# Editing a minibinder against a clostridial acetyltransferase

How do you grip a patch of β-strands and short loops? Its backbone offers hydrogen bonds only to a well-aligned partner, and its side chains mix greasy rings with charges that prefer water. That is the problem posed by this site on a putative acetyltransferase from Clostridium ragsdalei.

The target, possibly one domain of the protein: MRAVWHVTGTVYFKGSAHIGNGTKLQVKGNLILGKNFAISANTKICCVKKIQFGDNVLIGYDCLFVDCDAHKIFNFKKEYINDNEEIIIGDRVWICTRCTILKGTNIGNDIVIAANSCIFKKIEANNAIIGGYPVKVLRKNITWQVMEDTI

The starting 72-residue minibinder: MSKSVFQIYMDEDFDGFRPYNVEEITVTVDGEERVFNLSDSSEDSEEAKEVAKLIQKLNKEGKEFRIRVKPQ

Predicted complex (target, then binder):
Amino acid sequence: MRAVWHVTGTVYFKGSAHIGNGTKLQVKGNLILGKNFAISANTKICCVKKIQFGDNVLIGYDCLFVDCDAHKIFNFKKEYINDNEEIIIGDRVWICTRCTILKGTNIGNDIVIAANSCIFKKIEANNAIIGGYPVKVLRKNITWQVMEDTI
Amino acid sequence: MSKSVFQIYMDEDFDGFRPYNVEEITVTVDGEERVFNLSDSSEDSEEAKEVAKLIQKLNKEGKEFRIRVKPQ
């Protein structure tokens, strides 16, 4: 099953990219893909404002990236309170299966996001495994690497 | 890993047809724009095939490029 592309905005390719089977990209804003970017399969990206991935980012399967809420929320003073927010992912990040990455996510470098995590804010960490809901640092002082004959 | 090619895609899972009417695709490499007119195109059009070939080539070579799409 091929990937589906609904792009009215801009997709920036900084180098080679792999967009795996069943992945759906809806891009009204700016989607930036760093060098050696890979999505394994079945991931949805809804980019209305900006989603930026650094270099050497690996996304597993069944992940969701959304930088907007689609509908507006107002407080009792009729002030608009749920504006779109960027998603920023650094370099050498492995996003495991079934992760949900929402607007306002800002993650540094050398990060593993554990399976089934939900992230929606800046995480002050590098070289760490993070995960869960709410997100926590699960392990510090780590690196990760791609193994050639998996998947 | 298989490589995905940019396609104008009609997703059969939605009971046939849900077209996204594209007027133009612009591919930019090193500041040089190439514009492809897709206002009458389908998945099998020569313009769509040319865009797919170009993106595949750029991807295989590891080139920096960007894609912009103008809907009808």

All structures and binding changes here are computed, not measured. Each mutant is built from and compared with the parent sequence, meaning the best design so far. Residues belong to the binder unless marked as the target's.

## E64L

Loop residue Glu64 packs against the target's Lys14 and forms a salt bridge with it. Does E64L leave affinity intact?

Result: No, predicted affinity drops sharply, and no reliable bound structure emerges. Leucine cannot pair with a positive charge, which may explain the loss.

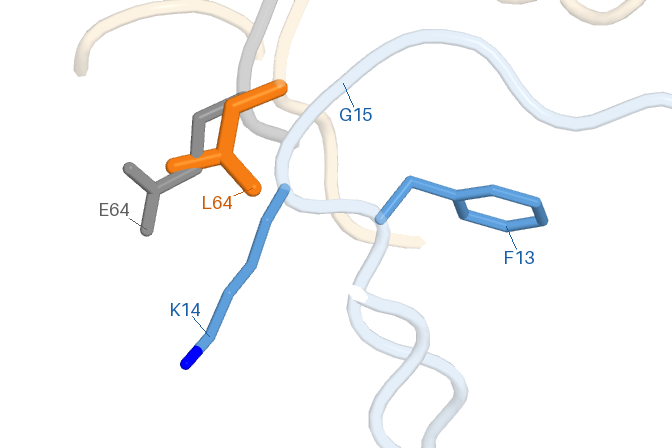
E64L near the target's Phe13, Lys14 and Gly15, with the old side chain gray, the new one orange and target residues blue. In every panel, a dashed line is a polar contact in that particular model; the text goes by what most predictions agree on, which may be fewer bonds.

## S4E/N59L

Loop residue Ser4 has no steady contact. Asn59, in the helix, hydrogen-bonds through its backbone to the target's Ser16, and also bonds to the backbone of the target's Ala17. Quick check: gain, loss or wash?

Result: A large predicted loss, with no convincing placement on the target. Leucine lacks asparagine's hydrogen-bonding amide, a plausible cause, though S4E may contribute.

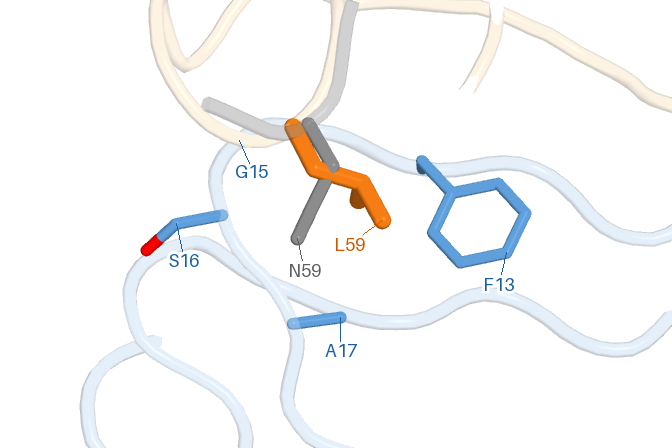
N59L beside the target's Phe13, Gly15, Ser16 and Ala17.

## D11E/I67N

Loop residue Asp11 makes no lasting contact. Ile67, in strand 5, pairs backbones with the target's Val11 and rests on the target's Phe13. Would this mutant bind better or worse?

Result: Far worse, by prediction, and its position becomes uncertain. A polar asparagine probably suits the phenyl ring poorly, but the edits are not separated.

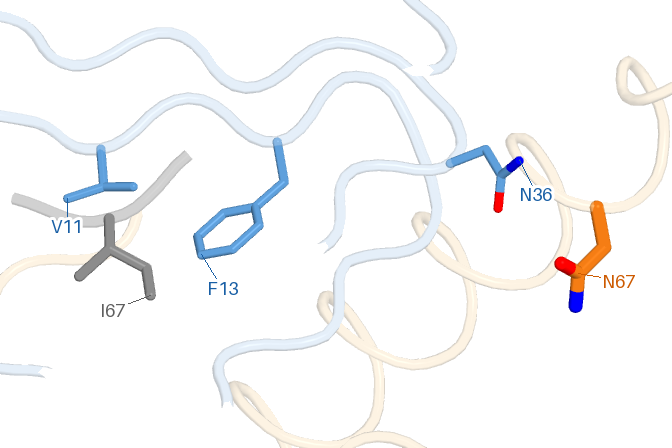
I67N, laid onto the parent's pose, with the target's Val11, Phe13 and Asn36.

## Y20K

Tyr20 sits in strand 2 without steady target contact. What's the likely effect of Y20K?

Result: A predicted gain. Lys20 makes no steady contact either, but Asp11 gains a salt bridge to the target's Arg2, so the benefit appears indirect. Y20K is carried forward.

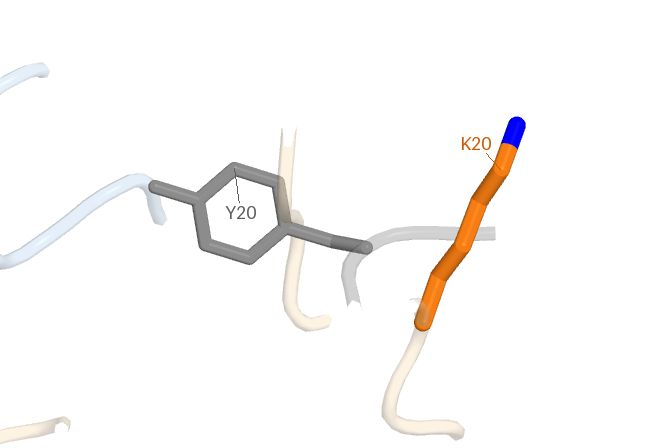
Y20K, with the old binder laid onto the new pose and no target residue close enough to draw.

## N59K/V69I

Asn59 bonds to the target's Ser16 and Ala17, while Val69 in strand 5 packs on the target's Val7. Does this mutant hold on more tightly?

Result: Seemingly not; its predicted grip loosens greatly, and no dependable complex forms. Lysine may be a poor substitute for the amide, or isoleucine may crowd its neighbour.

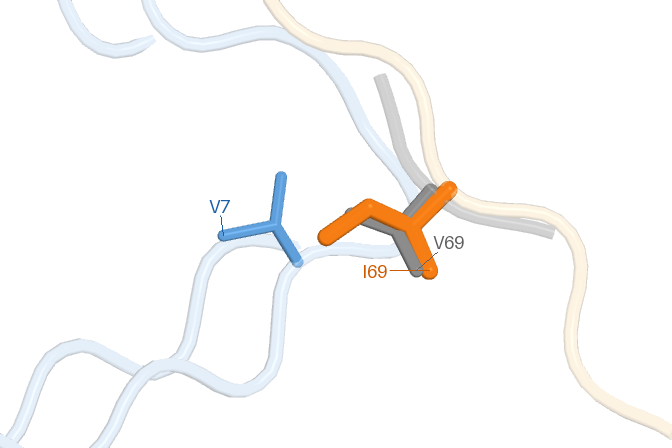
V69I, laid onto the parent's pose, beside the target's Val7.

## E12L/K63R

Both are loop positions. Glu12 lies against the target's His18, Gly20 and Asn21, hydrogen-bonding to that asparagine's side chain and backbone. Lys63 only grazes the target's Phe13, Lys14 and Gly15. Does affinity survive these edits?

Result: No, predicted affinity drops. Leu12 has no steady contact, while Arg63 remains marginal. Losing glutamate's hydrogen bonds is the likelier cause.

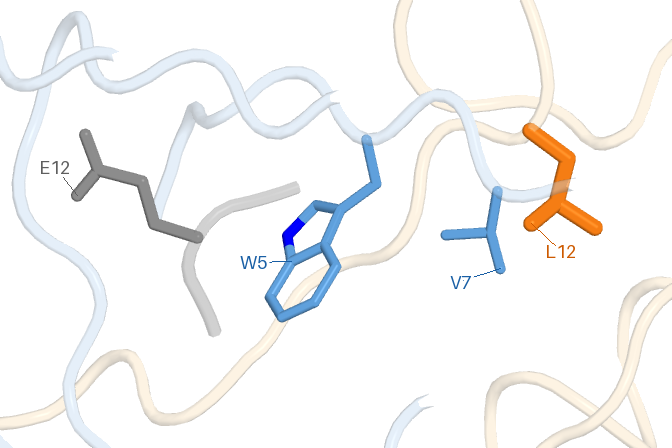
E12L near the target's Trp5 and Val7, with the old binder laid onto the new pose.

## E64I/R66Q

Glu64 pairs with the target's Lys14, and Arg66 in strand 5 lies on the target's Thr10 and Tyr12. Gain, loss or wash?

Result: A large computed loss. Both replacements keep the packing, but the salt bridge disappears, as does Glu12's bond to the backbone of the target's Asn21. As with E64L, a greasy residue seems a poor partner for lysine, although R66Q may share the blame.

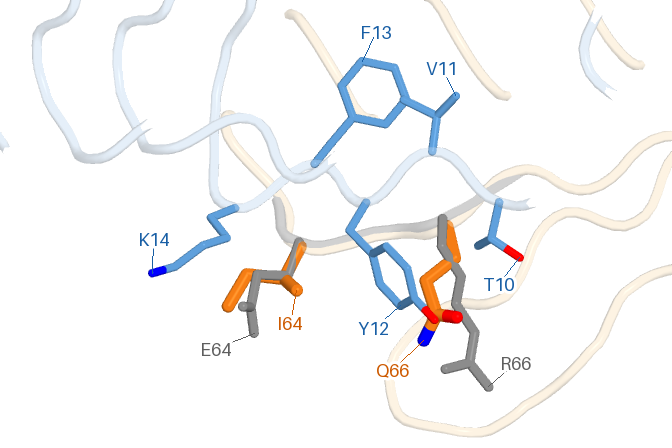
R66Q and E64I along the target's Thr10, Val11, Tyr12, Phe13 and Lys14.

## Q7F/M10W/E64D/R68L

In strand 1, Gln7 touches the target's Val4, while Met10 pairs backbones with the target's Ala3 and packs on the target's Trp5. Glu64 meets the target's Lys14, and Arg68 in strand 5 rests on the target's Thr10. Is this mutant a better or worse one to order?

Result: Predicted binding is much worse, with no trustworthy docked structure. Tryptophan could be too bulky, or aspartate too short, but four edits leave the cause open.

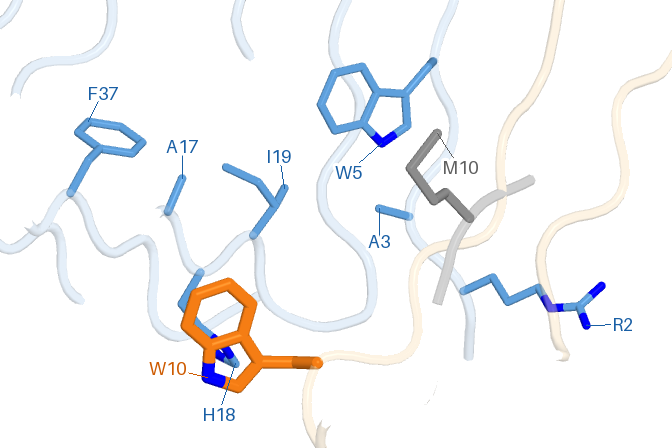
M10W, laid onto the parent's pose, among the target's Arg2, Ala3, Trp5, Ala17, His18, Ile19 and Phe37.

## E12D/F14M/E43V/F65S

In the loops, Glu12 bonds to the target's Asn21, Phe14 packs on the target's Trp5, and Glu43 forms a salt bridge with the target's Arg2. Phe65 in strand 5 both packs on and pairs backbones with the target's Phe13. What should we expect?

Result: A large predicted loss, with no settled binding position. Removing two rings and a charge while shortening an acid offers several possible explanations.

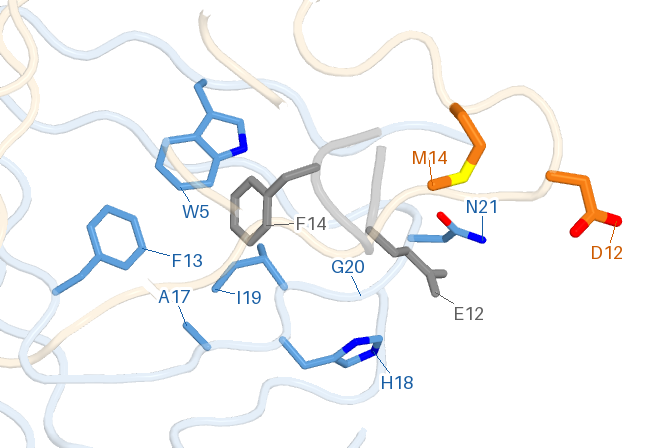
E12D and F14M, laid onto the parent's pose, with the target's Trp5, Phe13 and Ala17 through Asn21.

## R68T

Arg68 packs on the target's Thr10. Does a threonine here hold on more tightly?

Result: Seemingly not; the predicted grip stays similar. Thr68 keeps the contact, suggesting that arginine's length and charge are dispensable. The parent sequence keeps Arg68.

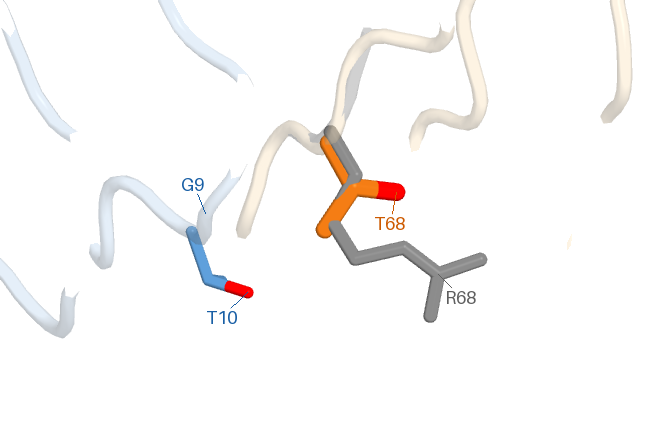
R68T beside the target's Gly9 and Thr10.

## I8F/E46P/R66K/I67L

Ile8 in strand 1 pairs backbones with the target's Trp5, and Glu46 in the helix has no steady contact. Arg66 lies on the target's Thr10 and Tyr12. Ile67 now packs on the target's Trp5 and Phe13 while bonding to the target's Val11. Is affinity left intact?

Result: Predicted affinity actually increases. Phe8 keeps the backbone pairing and adds packing on the target's Trp5 and Val7. Leu67 gives up that tryptophan but retains its other partners, Lys66 packs as arginine did, and Pro46 has no steady contact. The new ring may cover the hydrophobic surface better, though no edit is isolated. All four enter the parent sequence.

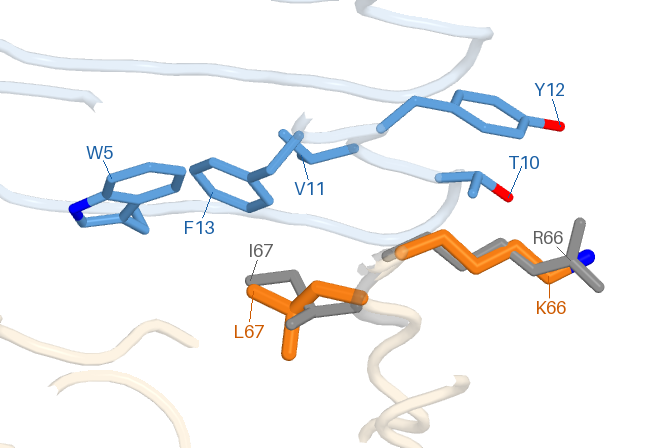
I67L and R66K with the target's Trp5, Thr10, Val11, Tyr12 and Phe13.

## F6G/M10L

Loop residue Phe6 packs on the target's His6, Val7 and Thr8, and Met10 on the target's Trp5. Gain, loss or wash?

Result: A predicted wash, so neither edit is kept. Gly6 only brushes the target, while Leu10 preserves methionine's packing and backbone bond. The ring at position 6 seems expendable, unless the edits offset each other.

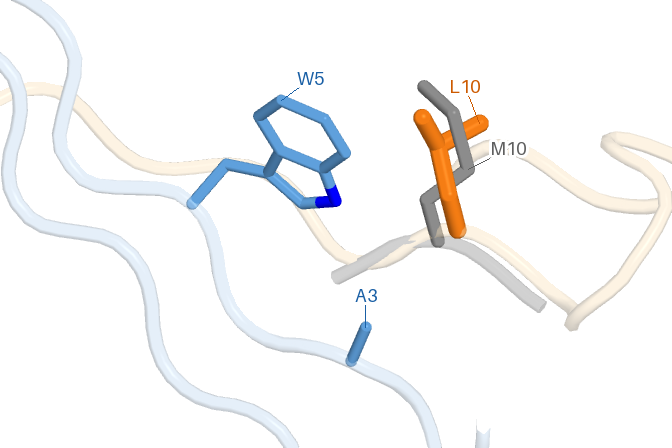
M10L beside the target's Ala3 and Trp5.

## V69I

Val69 packs on the target's Val7. With isoleucine as the only edit, does the mutant bind better or worse?

Result: Worse; predicted binding drops. Ile69 touches the same residue, so the contacts alone don't explain it. The extra carbon may fit awkwardly, which could also have contributed in N59K/V69I.

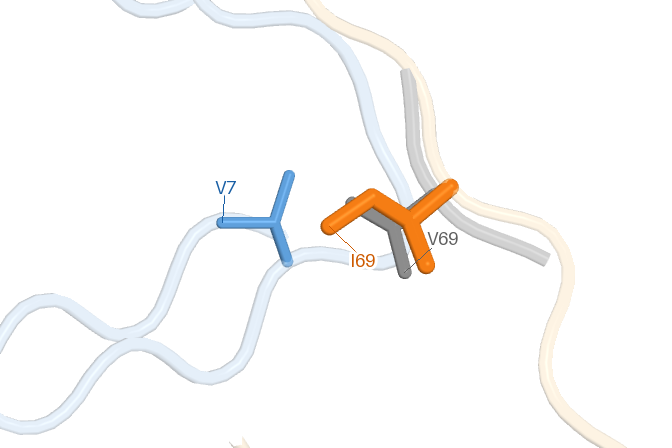
V69I against the target's Val7.

## Q7T/M10I

Gln7 now packs on the target's Val4 and His6 and hydrogen-bonds to that histidine. Met10 still meets the target's Ala3 and Trp5. What's the likely effect?

Result: A predicted loss. Thr7 keeps the packing without the hydrogen bond, Ile10 retains methionine's contacts, and Pro71 gains contact with the target's Thr8. The missing bond might matter, or these side chains, both branched next to the backbone, might fit less well.

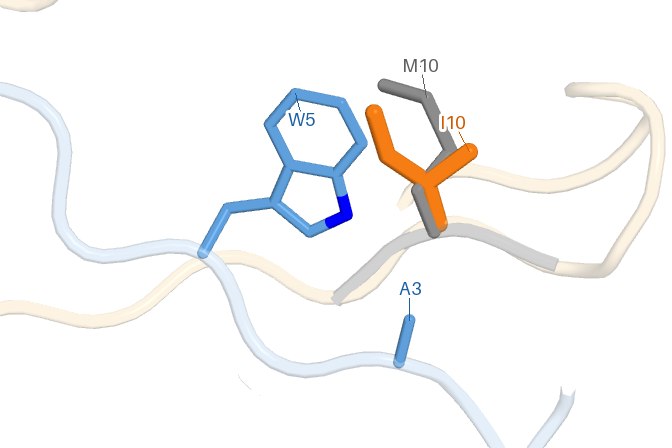
M10I beside the target's Ala3 and Trp5.

## Q7G/N59Q

Gln7 bonds to the target's His6, and Asn59 to the target's Ser16 and Ala17. Does this mutant hold on more tightly?

Result: Seemingly not; its modelled grip is similar, and the parent sequence stands. Gln59 keeps asparagine's bonds, adds one to the backbone of the target's Gly15, and packs on the target's Ser16. Gly7 merely skims the target's Trp5. Phe6 loses the target's Val7, and Asp13 loses a bond to the target's His18.

An amide thus seems to suit position 59. Either its gains offset the losses, or Gln7's bond matters less than Q7T/M10I suggested.

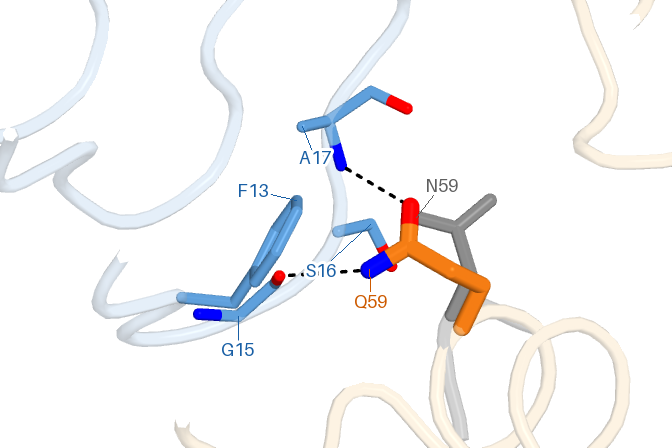
N59Q with the target's Phe13, Gly15, Ser16 and Ala17.

## F6G/S41A

Phe6 lies across the target's His6, Val7 and Thr8, and loop residue Ser41 has no steady contact. Does affinity stay intact?

Result: Predicted affinity actually rises, and both edits are kept. Gly6 makes only glancing contact and Ala41 none that lasts. Asp13 loses its bond to the target's His18, and Phe14 its packing on the target's Phe13. The contacts don't explain the gain, and since F6G/M10L was neutral, glycine cannot simply take the credit.

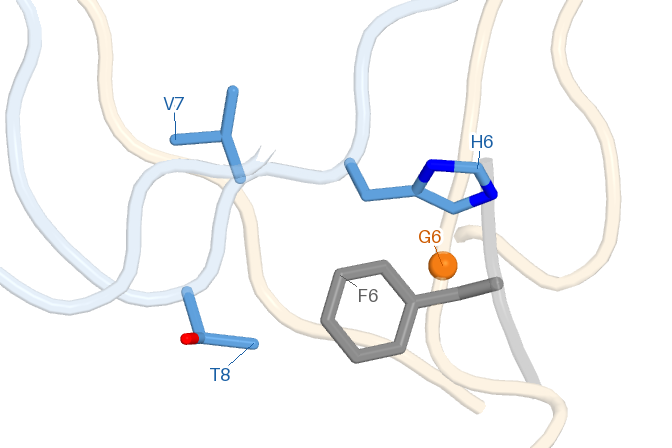
F6G near the target's His6, Val7 and Thr8.

## F17L/R68T

Loop residue Phe17 grazes the target's Arg2, and Arg68 rests on the target's Thr10. Gain, loss or wash?

Result: A predicted gain, and both edits are carried forward. The replacements keep those contacts. Gly16 gains a backbone hydrogen bond to the target's Arg2, while Glu12 loses its bond to the side chain of the target's Asn21. R68T alone was neutral in an earlier parent, so leucine may be helping the loop settle.

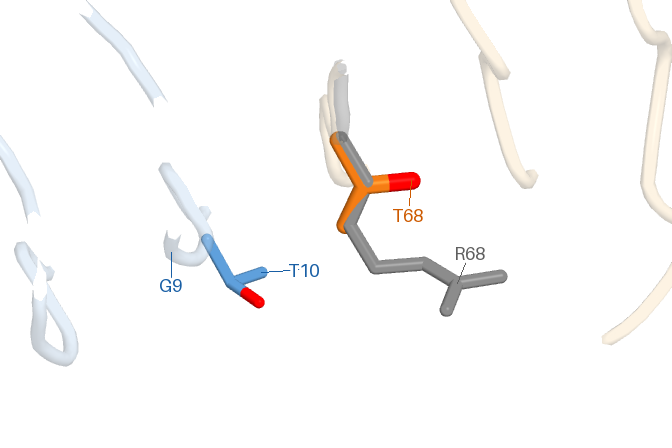
R68T next to the target's Gly9 and Thr10.

## What this target wants

The best design overall: MSKSVGQFYMDEDFDGLRPKNVEEITVTVDGEERVFNLSDASEDSPEAKEVAKLIQKLNKEGKEFKLTVKPQ

It carries F6G, I8F, F17L, Y20K, S41A, E46P, R66K, I67L and R68T. It is predicted to bind far better than the starting design, through a confidently modelled interface.

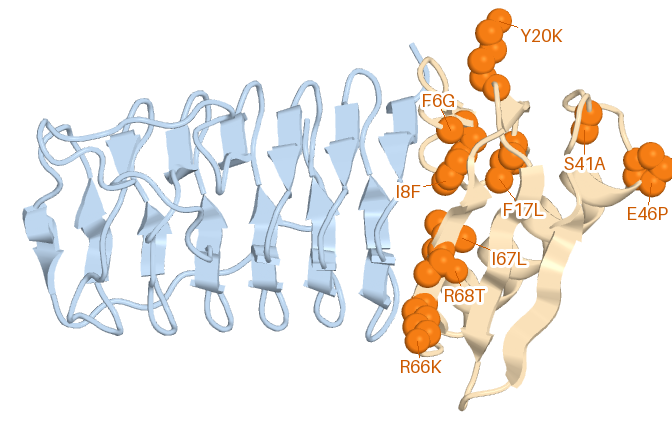
The final complex, with the target pale blue, the binder pale orange and side chains that differ from the start as orange spheres.

The predictions favor two stretches of backbone pairing lined with hydrophobic side chains. Phe8 and Met10 bond to the target's Trp5 and Ala3, and both pack on the tryptophan; leucine also seems acceptable at position 10. Phe65 and Leu67 bond to the target's Phe13 and Val11, and both pack on the phenyl ring. Against the target's Val7, position 69 prefers valine to isoleucine.

Around that core, the models favor polar partners: an amide at 59 for the loop around the target's Ser16, Glu12 for the target's Asn21, and Asp11 and Glu43 for the target's Arg2. Glutamate remains the best option tried at 64, although the final model shows it packing on the target's Lys14 without the salt bridge. Position 66 accepts arginine or lysine, position 68 arginine or threonine, and position 6 needs no ring.

The predictions argue against greasy residues at 12, 59 and 64, small polar ones at 65 and 67, and extra bulk at 69. Only E64L and V69I were shown to hurt on their own, so the other warnings are more tentative.